Substitutions in a nanobody against a CPCC domain protein

We begin with a 125-residue nanobody (VHH) modelled against a cysteine-rich CPCC domain-containing protein from Micromonosporaceae. All structures and effects described here come from computation, so they are plausible predictions that no experiment has checked.

The target sequence: MPIGECHGRLASVIEQSLDCCPCCAYRTGCTTCPVCFWTDDGQRDADAGAVAGGPNGDISLSDAQLNFAIYGASHPRYVDVVRPPRSDELP

The starting design: DVQLVESGGGLVQPGGSLRLSCAASGFSVGETNMGWFRQAPGKEREFIGAIFPVGDRTYYAVSEKGRFTISRDNSKNTLYLQMNSLRPEDTAVYYCAATEDLYTPRFRPEDIDYWGQGTLVTVSS

Computed backbone of the complex, before any changes:
């Protein structure tokens, strides 16, 4: 399976408009964003500085947003596994 | 014919404020990934922050969050950096930067397609 494909999407999410990834802002609608590799743990701007300790490890949403701006991924270790957004993922 | 021209640098006292401008020509600031870097003497060029038109997102280095604000004025085709609560360690040449790749942001110095000439900011009592 190619790196960067959307996995873990829930059936209930399919019935809604695609949401923007809180890290990269593209409309990927995935549990783990294929464009930046941030895994949605429920963090948003209000708690972006917190480290939840789940699938994103020791990285907060704020850290991931900064990494995306610099490296094009939520962490430098993911730069080789992410892909550019598709036209239907643009906000 | 792309050109970035920074202005607004100068001498300022600690605790003061300064607004830098980056006038762009050859492209639209509202459609281009742009940002600010700085370089203190003897140090590498340091990312300050960037503004990305896609998603209308602005990103800041952690150390500068809360003191510096990036904005743009599309009618003047100009990018701004508002700097508040300035400290002597903010002394550096400040550079405006732009990249051609709109959708895949990469803002390391080696990724930058266009640099301005820089404007010197000196924070000294």
């Amino acid at each position: 399976m190619p790196i960067g494909e959307c996995h873990g999407r829930l059936a209930s999410v399919i019935e809604q408009s695609l949401d923007c990834c809180p890290c990269c802002a593209y409309r990927t609608g995935c549990t783990t964003c294929p464009v930046c590799f941030w895994t949605d743990d429920g963090q948003r701007d209000a708690d972006a500085g917190a480290v939840a300790g789940g699938p994103n490890g020791d990285i907060s949403l704020s850290d991931a947003q900064l990494n995306f701006a610099i490296y094009g991924a939520s962490h430098p270790r993911y730069v080789d596994v992410v892909r550019p957004p598709r036209s239907d993922e643009l906000p | 014919d792309v050109q970035l021209v920074e202005s607004g640098g100068g001498l300022v006292q600690p605790g003061g404020s300064l607004r830098l401008s980056c006038a762009a020509s050859g492209f639209s600031v509202g459609e281009t990934n742009m940002g600010w870097f700085r370089q203190a003497p003897g140090k590498e060029r340091e990312f300050i922050g960037a503004i990305f038109p896609v998603g209308d997102r602005t990103y800041y280095a952690v150390s500068e969050k809360g003191r510096f604000t990036i904005s743009r004025d599309n009618s003047k085709n100009t990018l701004y950096l508002q700097m508040n609560s300035l400290r002597p360690e903010d002394t550096a040449v400040y550079y405006c930067a732009a990249t051609e790749d709109l959708y895949t942001p990469r803002f390391r110095p080696e990724d930058i397609d266009y640099w301005g000439q820089g404007t010197l900011v000196t924070v000294s009592s």

Numbering is sequential along each chain and follows no antibody scheme. The nanobody sits against a target helix, Q65 to Y71, and nearby loops. Framework residue F47 and CDR2 residues F52 and Y59 rest on the helix, while V54 and R57 reach the target loop around A25 and Y26. In CDR3, Y103 meets target Y26, P85 and L90, and P105 through R108 follow the end of the helix.

With R106V installed, the nanobody is predicted to be a far inferior binder. Its R106 hydrogen bonds to the backbone of target Y71, which a valine side chain cannot do. The mutant has no reliable placement on the target, so blaming that lost bond is an inference.

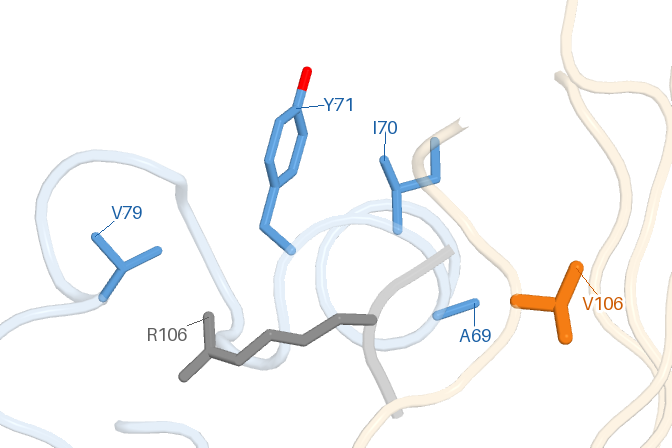
R106V is overlaid on the earlier pose near target A69, I70 and Y71, with the old side chain gray, the new one orange and target residues blue. The close-ups each come from a single predicted structure, whose polar contacts are dashed; the text goes by what most predictions agree on, which may be fewer bonds.

Let's talk about R57G. It badly hurts predicted binding. The arginine lies against target A25 and hydrogen bonds to the backbone of target P22, whereas the glycine mutant cannot be placed with confidence. Removing the side chain may both cost these contacts and loosen CDR2.

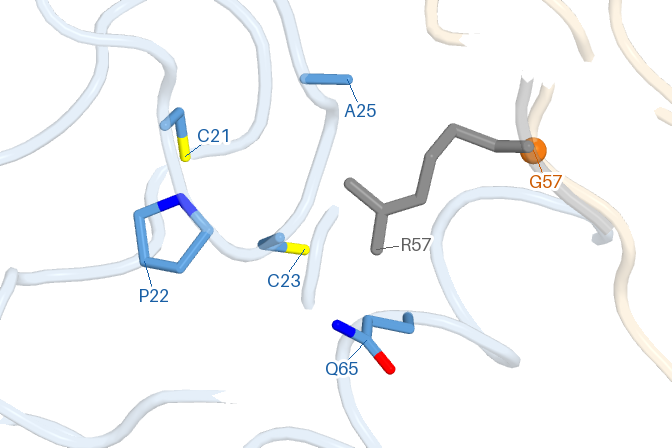
R57G is shown near target P22, C23 and A25.

One would expect the G55T mutant to bind much more tightly than the starting design. Glycine only grazes target A25 and P91, while threonine settles against target A25 and Y26, probably filling an empty space. Binder P105 also gains target A69, although binder V54 loses target P91. This mutant becomes the running best.

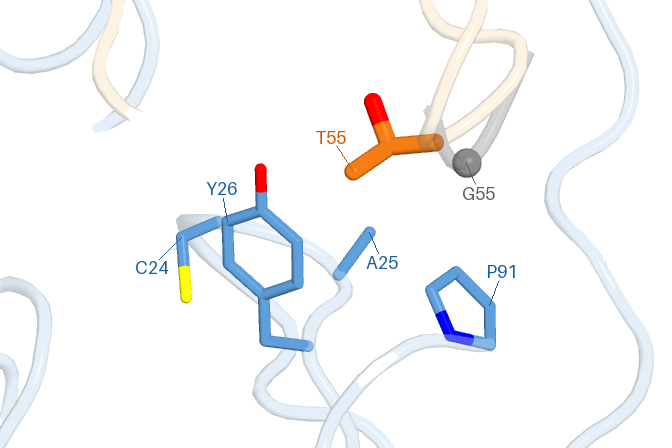
G55T is shown near target A25, Y26 and P91.

T55A, when placed in the running best, shifts predicted binding unfavorably. Alanine hardly reaches target A25 and gives up target Y26, suggesting that a lone methyl group is too small. Among other rearrangements, binder F107 loses its backbone hydrogen bond to target A69.

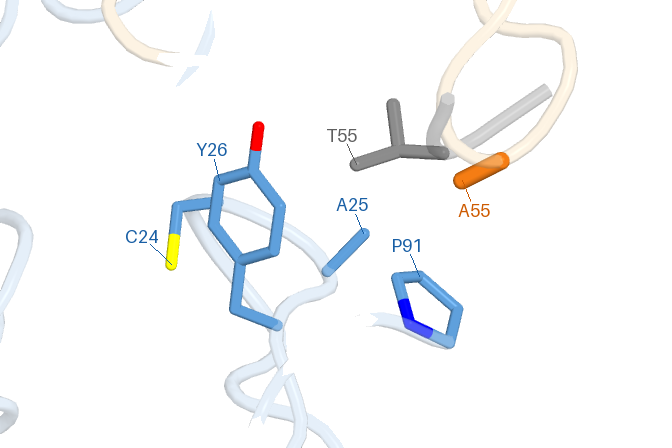
T55A is shown near target A25 and Y26.

With T55M installed, we expect an inferior binder. Methionine keeps threonine's contacts with target A25 and Y26 and adds target F68, so the contacts alone do not explain the drop. Holding a long, flexible side chain still may cost more than its reach earns.

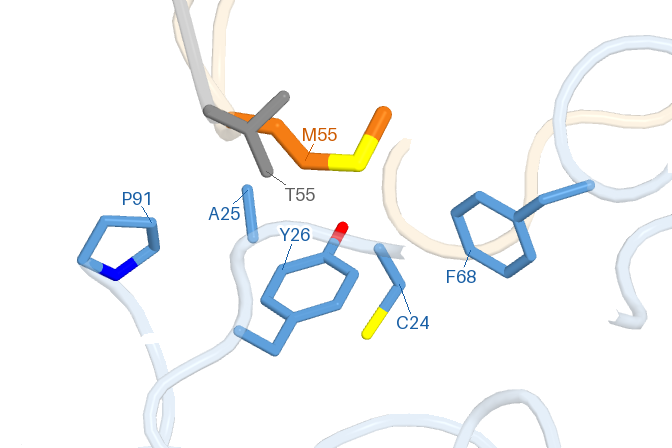
T55M is shown near target A25, Y26 and F68.

Let's turn to T58I. It makes little difference to predicted binding. Neither side chain at this CDR2 position keeps hold of the target. Binder R108 picks up packing and a backbone hydrogen bond with target I70, to no evident benefit, and T58 stays.

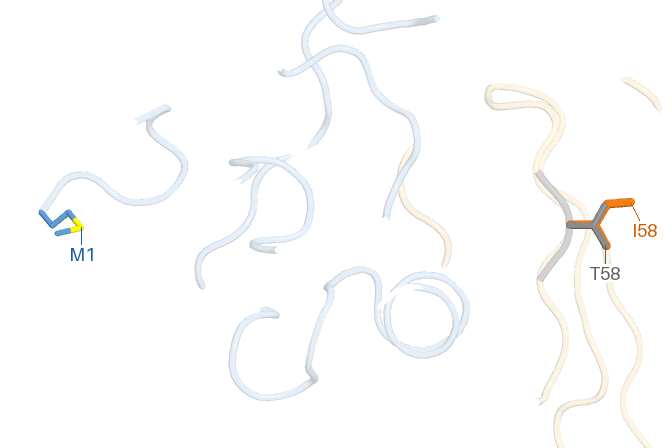
T58I is shown with target M1.

One would expect the T99L mutant to bind more tightly than the running best. Neither residue at this CDR3 position makes lasting contact with the target. Elsewhere, binder R108 gains packing against target I70, and binder V54 loses target Y26. The benefit may be indirect, perhaps through the shape of CDR3. The running best now carries G55T/T99L.

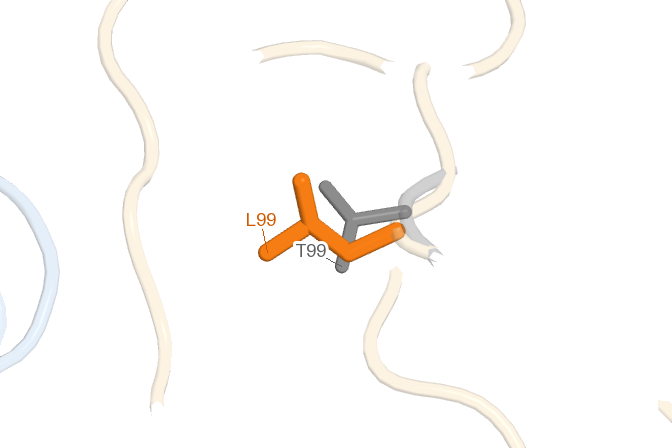
T99L is shown with no target residue close enough to draw.

F107I, placed in this background, shifts modelled binding sharply for the worse. The backbone of binder F107 hydrogen bonds to target A69 and I70, and isoleucine keeps only the bond to A69. The nanobody moves, and its Y59 loses a hydrogen bond to target C23. The aromatic ring may be what holds this stretch of backbone in register.

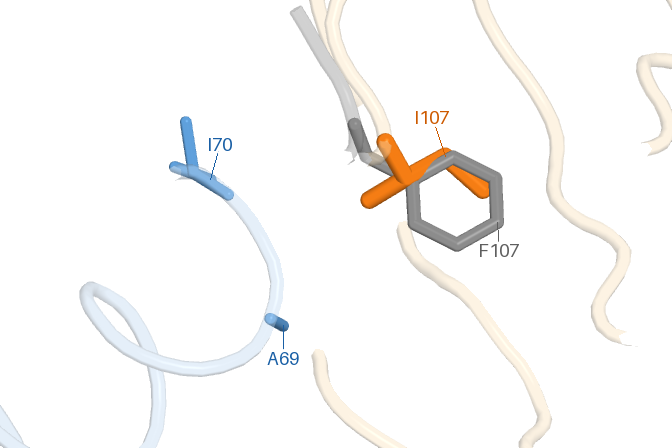
F107I is shown near target A69 and I70.

With Y59L installed, the prediction is a roughly equivalent binder. Tyrosine touches target Q65 and A69 and hydrogen bonds to the backbone of target C23, while leucine retains only the Q65 contact. Binder R57 may compensate through its gained bonds to the backbone of target P22 and C23. The running best keeps Y59.

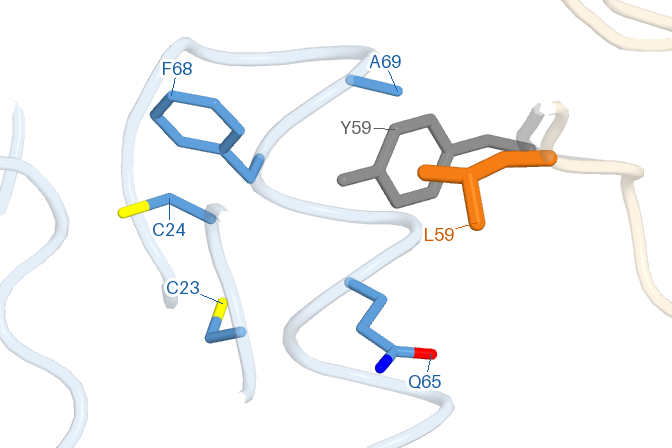
Y59L is shown near target C23, Q65 and A69.

Consider T55Y. It hurts predicted binding. Tyrosine covers target A25 and Y26 as threonine does, and both it and binder V54 gain target P91. Added contact again fails to pay, possibly because the ring is too bulky to sit comfortably.

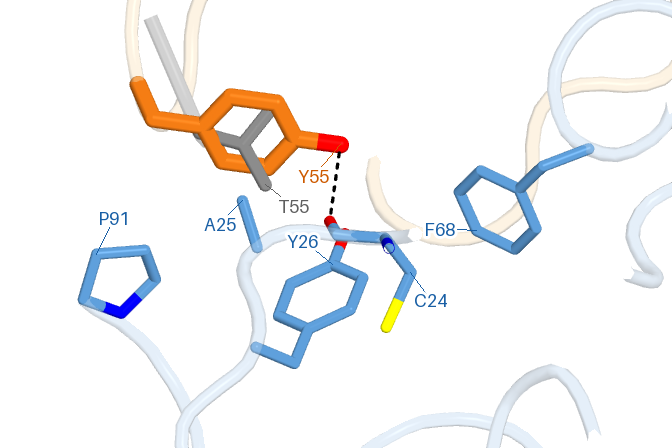
T55Y is shown near target A25, Y26 and P91.

One would expect the V54I mutant to bind about as tightly as the running best. Valine only skims target Y26, L90 and P91, and the longer isoleucine rests against the first two. That closer fit brings no clear advantage, so V54 stays.

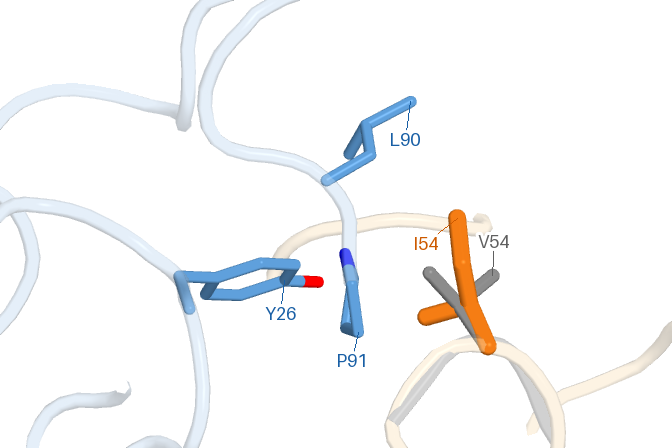
V54I is shown near target Y26, L90 and P91.

R108V, when placed in the running best, causes a large unfavorable shift in computed binding. Arginine lies along target I70 and Y71, presumably using its long carbon chain, whereas valine scarcely reaches the former. Despite some gains in CDR2, binder F52 loses target A69, and binder Y59 and Y103 lose their hydrogen bonds to target C23 and Y26, respectively.

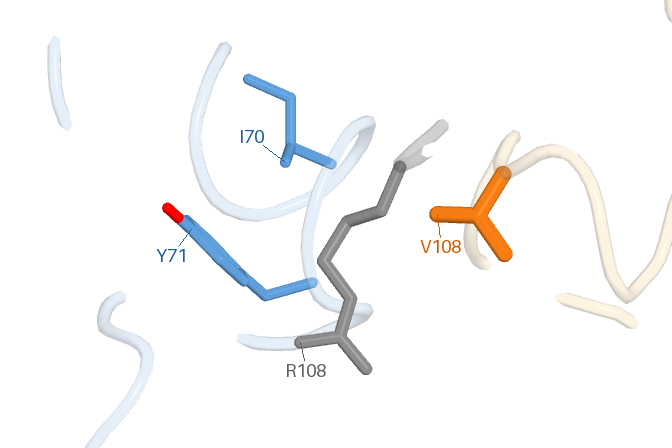
R108V is shown near target I70 and Y71.

With T55G installed, restoring the starting residue, we expect a far inferior binder. Packing against target A25 and Y26 dwindles to a light touch on A25, and binder Y59 loses its bond to target C23. Gains by binder V54 and R57 do not make up for this, so threonine appears to matter with L99 present too.

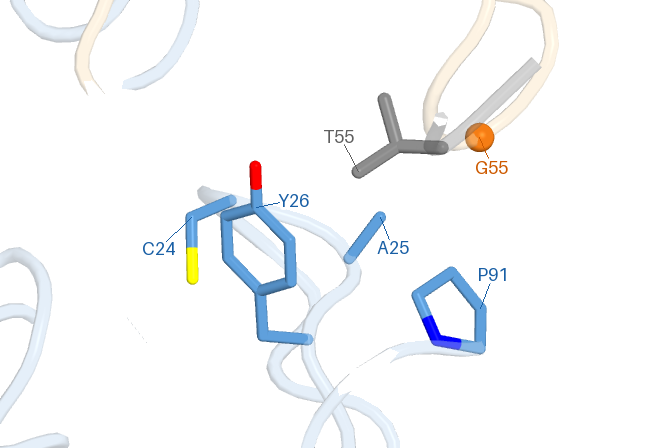
T55G is shown near target A25 and Y26.

Let's talk about T104L. It weakens predicted binding. This CDR3 threonine brushes target G72, P84 and P85, while leucine sits firmly against target P84. The contacts offer no clear explanation, though a larger, nonpolar side chain might disturb the loop.

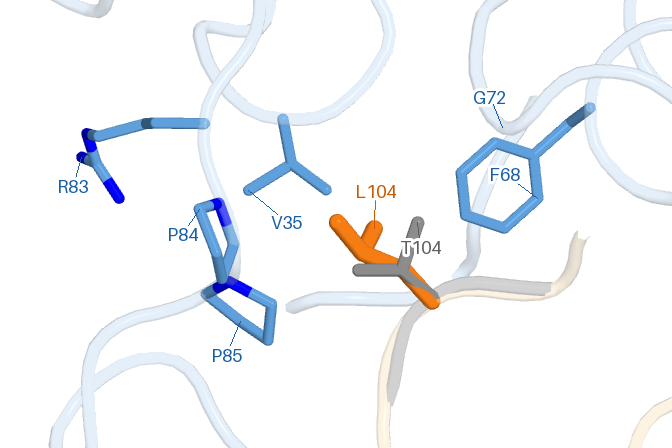
T104L is shown near target G72, P84 and P85.

One would expect the F52V mutant to bind more tightly than the running best. Phenylalanine leans on target A69, and valine merely grazes target Y26. Yet binder V54, T55 and T104 gain packing against target Y26, P91 and G72, respectively, suggesting that the smaller residue lets both loops settle closer. F52V is carried forward.

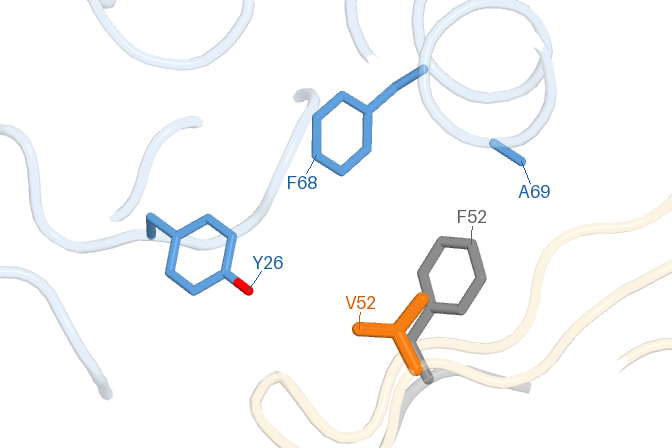
F52V is shown near target Y26, F68 and A69.

V54W, placed in the running best, leaves predicted binding about where it was. Tryptophan keeps valine's contact with target Y26 and adds target L90. The position seems to accept bulk without rewarding it, and valine is retained.

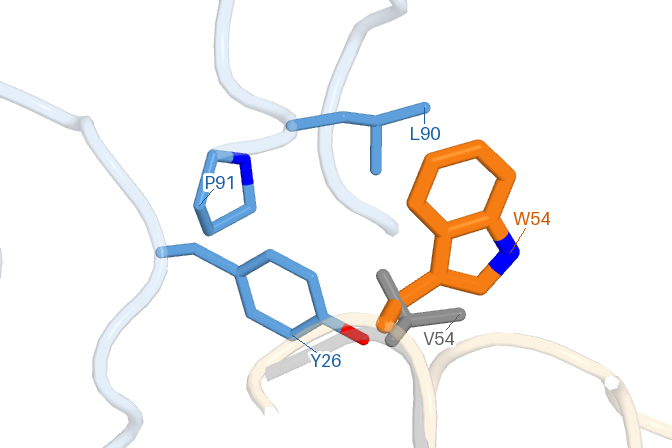
V54W is shown near target Y26, L90 and P91.

With V52W installed, the nanobody is predicted to be a much poorer binder. Tryptophan trades valine's faint touch on target Y26 for packing against target A69. Meanwhile binder F47 loses target A69, binder Y59 loses its bond to target C23, and binder T104 loses target G72. A large ring here probably props the surfaces apart.

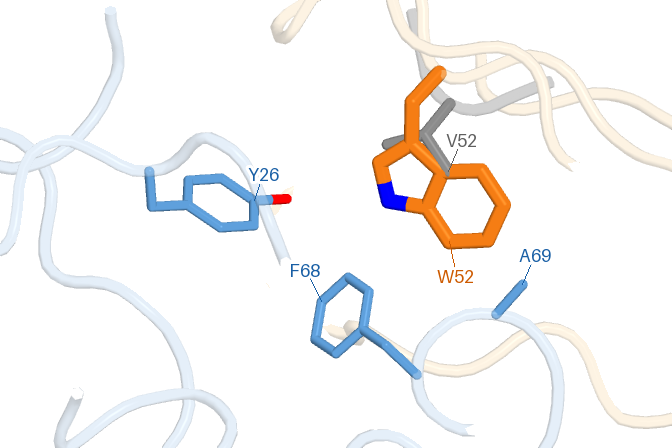
V52W is shown near target Y26, F68 and A69.

The best design overall is F52V/G55T/T99L. Its interface is modelled with confidence, and it is predicted to bind far better than the starting design.

Its sequence: DVQLVESGGGLVQPGGSLRLSCAASGFSVGETNMGWFRQAPGKEREFIGAIVPVTDRTYYAVSEKGRFTISRDNSKNTLYLQMNSLRPEDTAVYYCAALEDLYTPRFRPEDIDYWGQGTLVTVSS

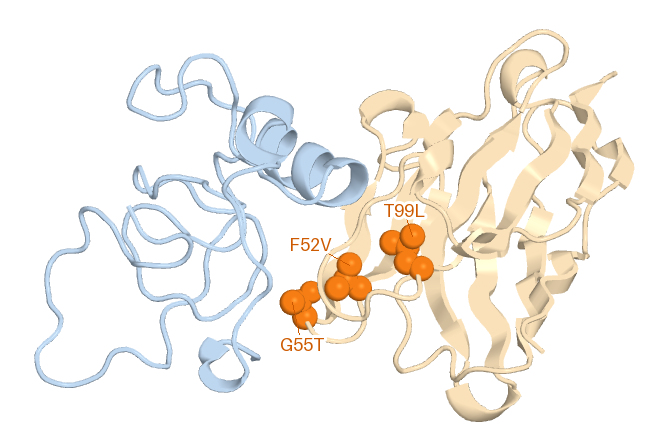
The final complex shows the target in pale blue and the binder in pale orange, with the side chains changed by F52V/G55T/T99L as orange spheres.

For this target, the predictions favor a binder that holds the helix and its neighboring loops together. Binder F47 and Y59 cover the helix, and binder Y103 bridges target Y26, P85 and L90. At the end of the helix, binder P105 and F107 make backbone hydrogen bonds to target A69, I70 and G72. This part of CDR3 fares best with a long hydrogen bond donor at 106, an aromatic ring at 107 and a long side chain at 108, supplied here by arginine, phenylalanine and arginine.

In CDR2, the predictions favor a compact valine at 52, arginine at 57 and a medium-sized, branched threonine at 55 against target A25 and Y26. Leucine at CDR3 position 99 helps without steady target contact, while binder positions 54, 58 and 59 tolerate the substitutions tried. The predictions argue against large rings at 52, tiny or bulky residues at 55, glycine at 57, leucine at 104 and short, branched aliphatic residues at 106 to 108.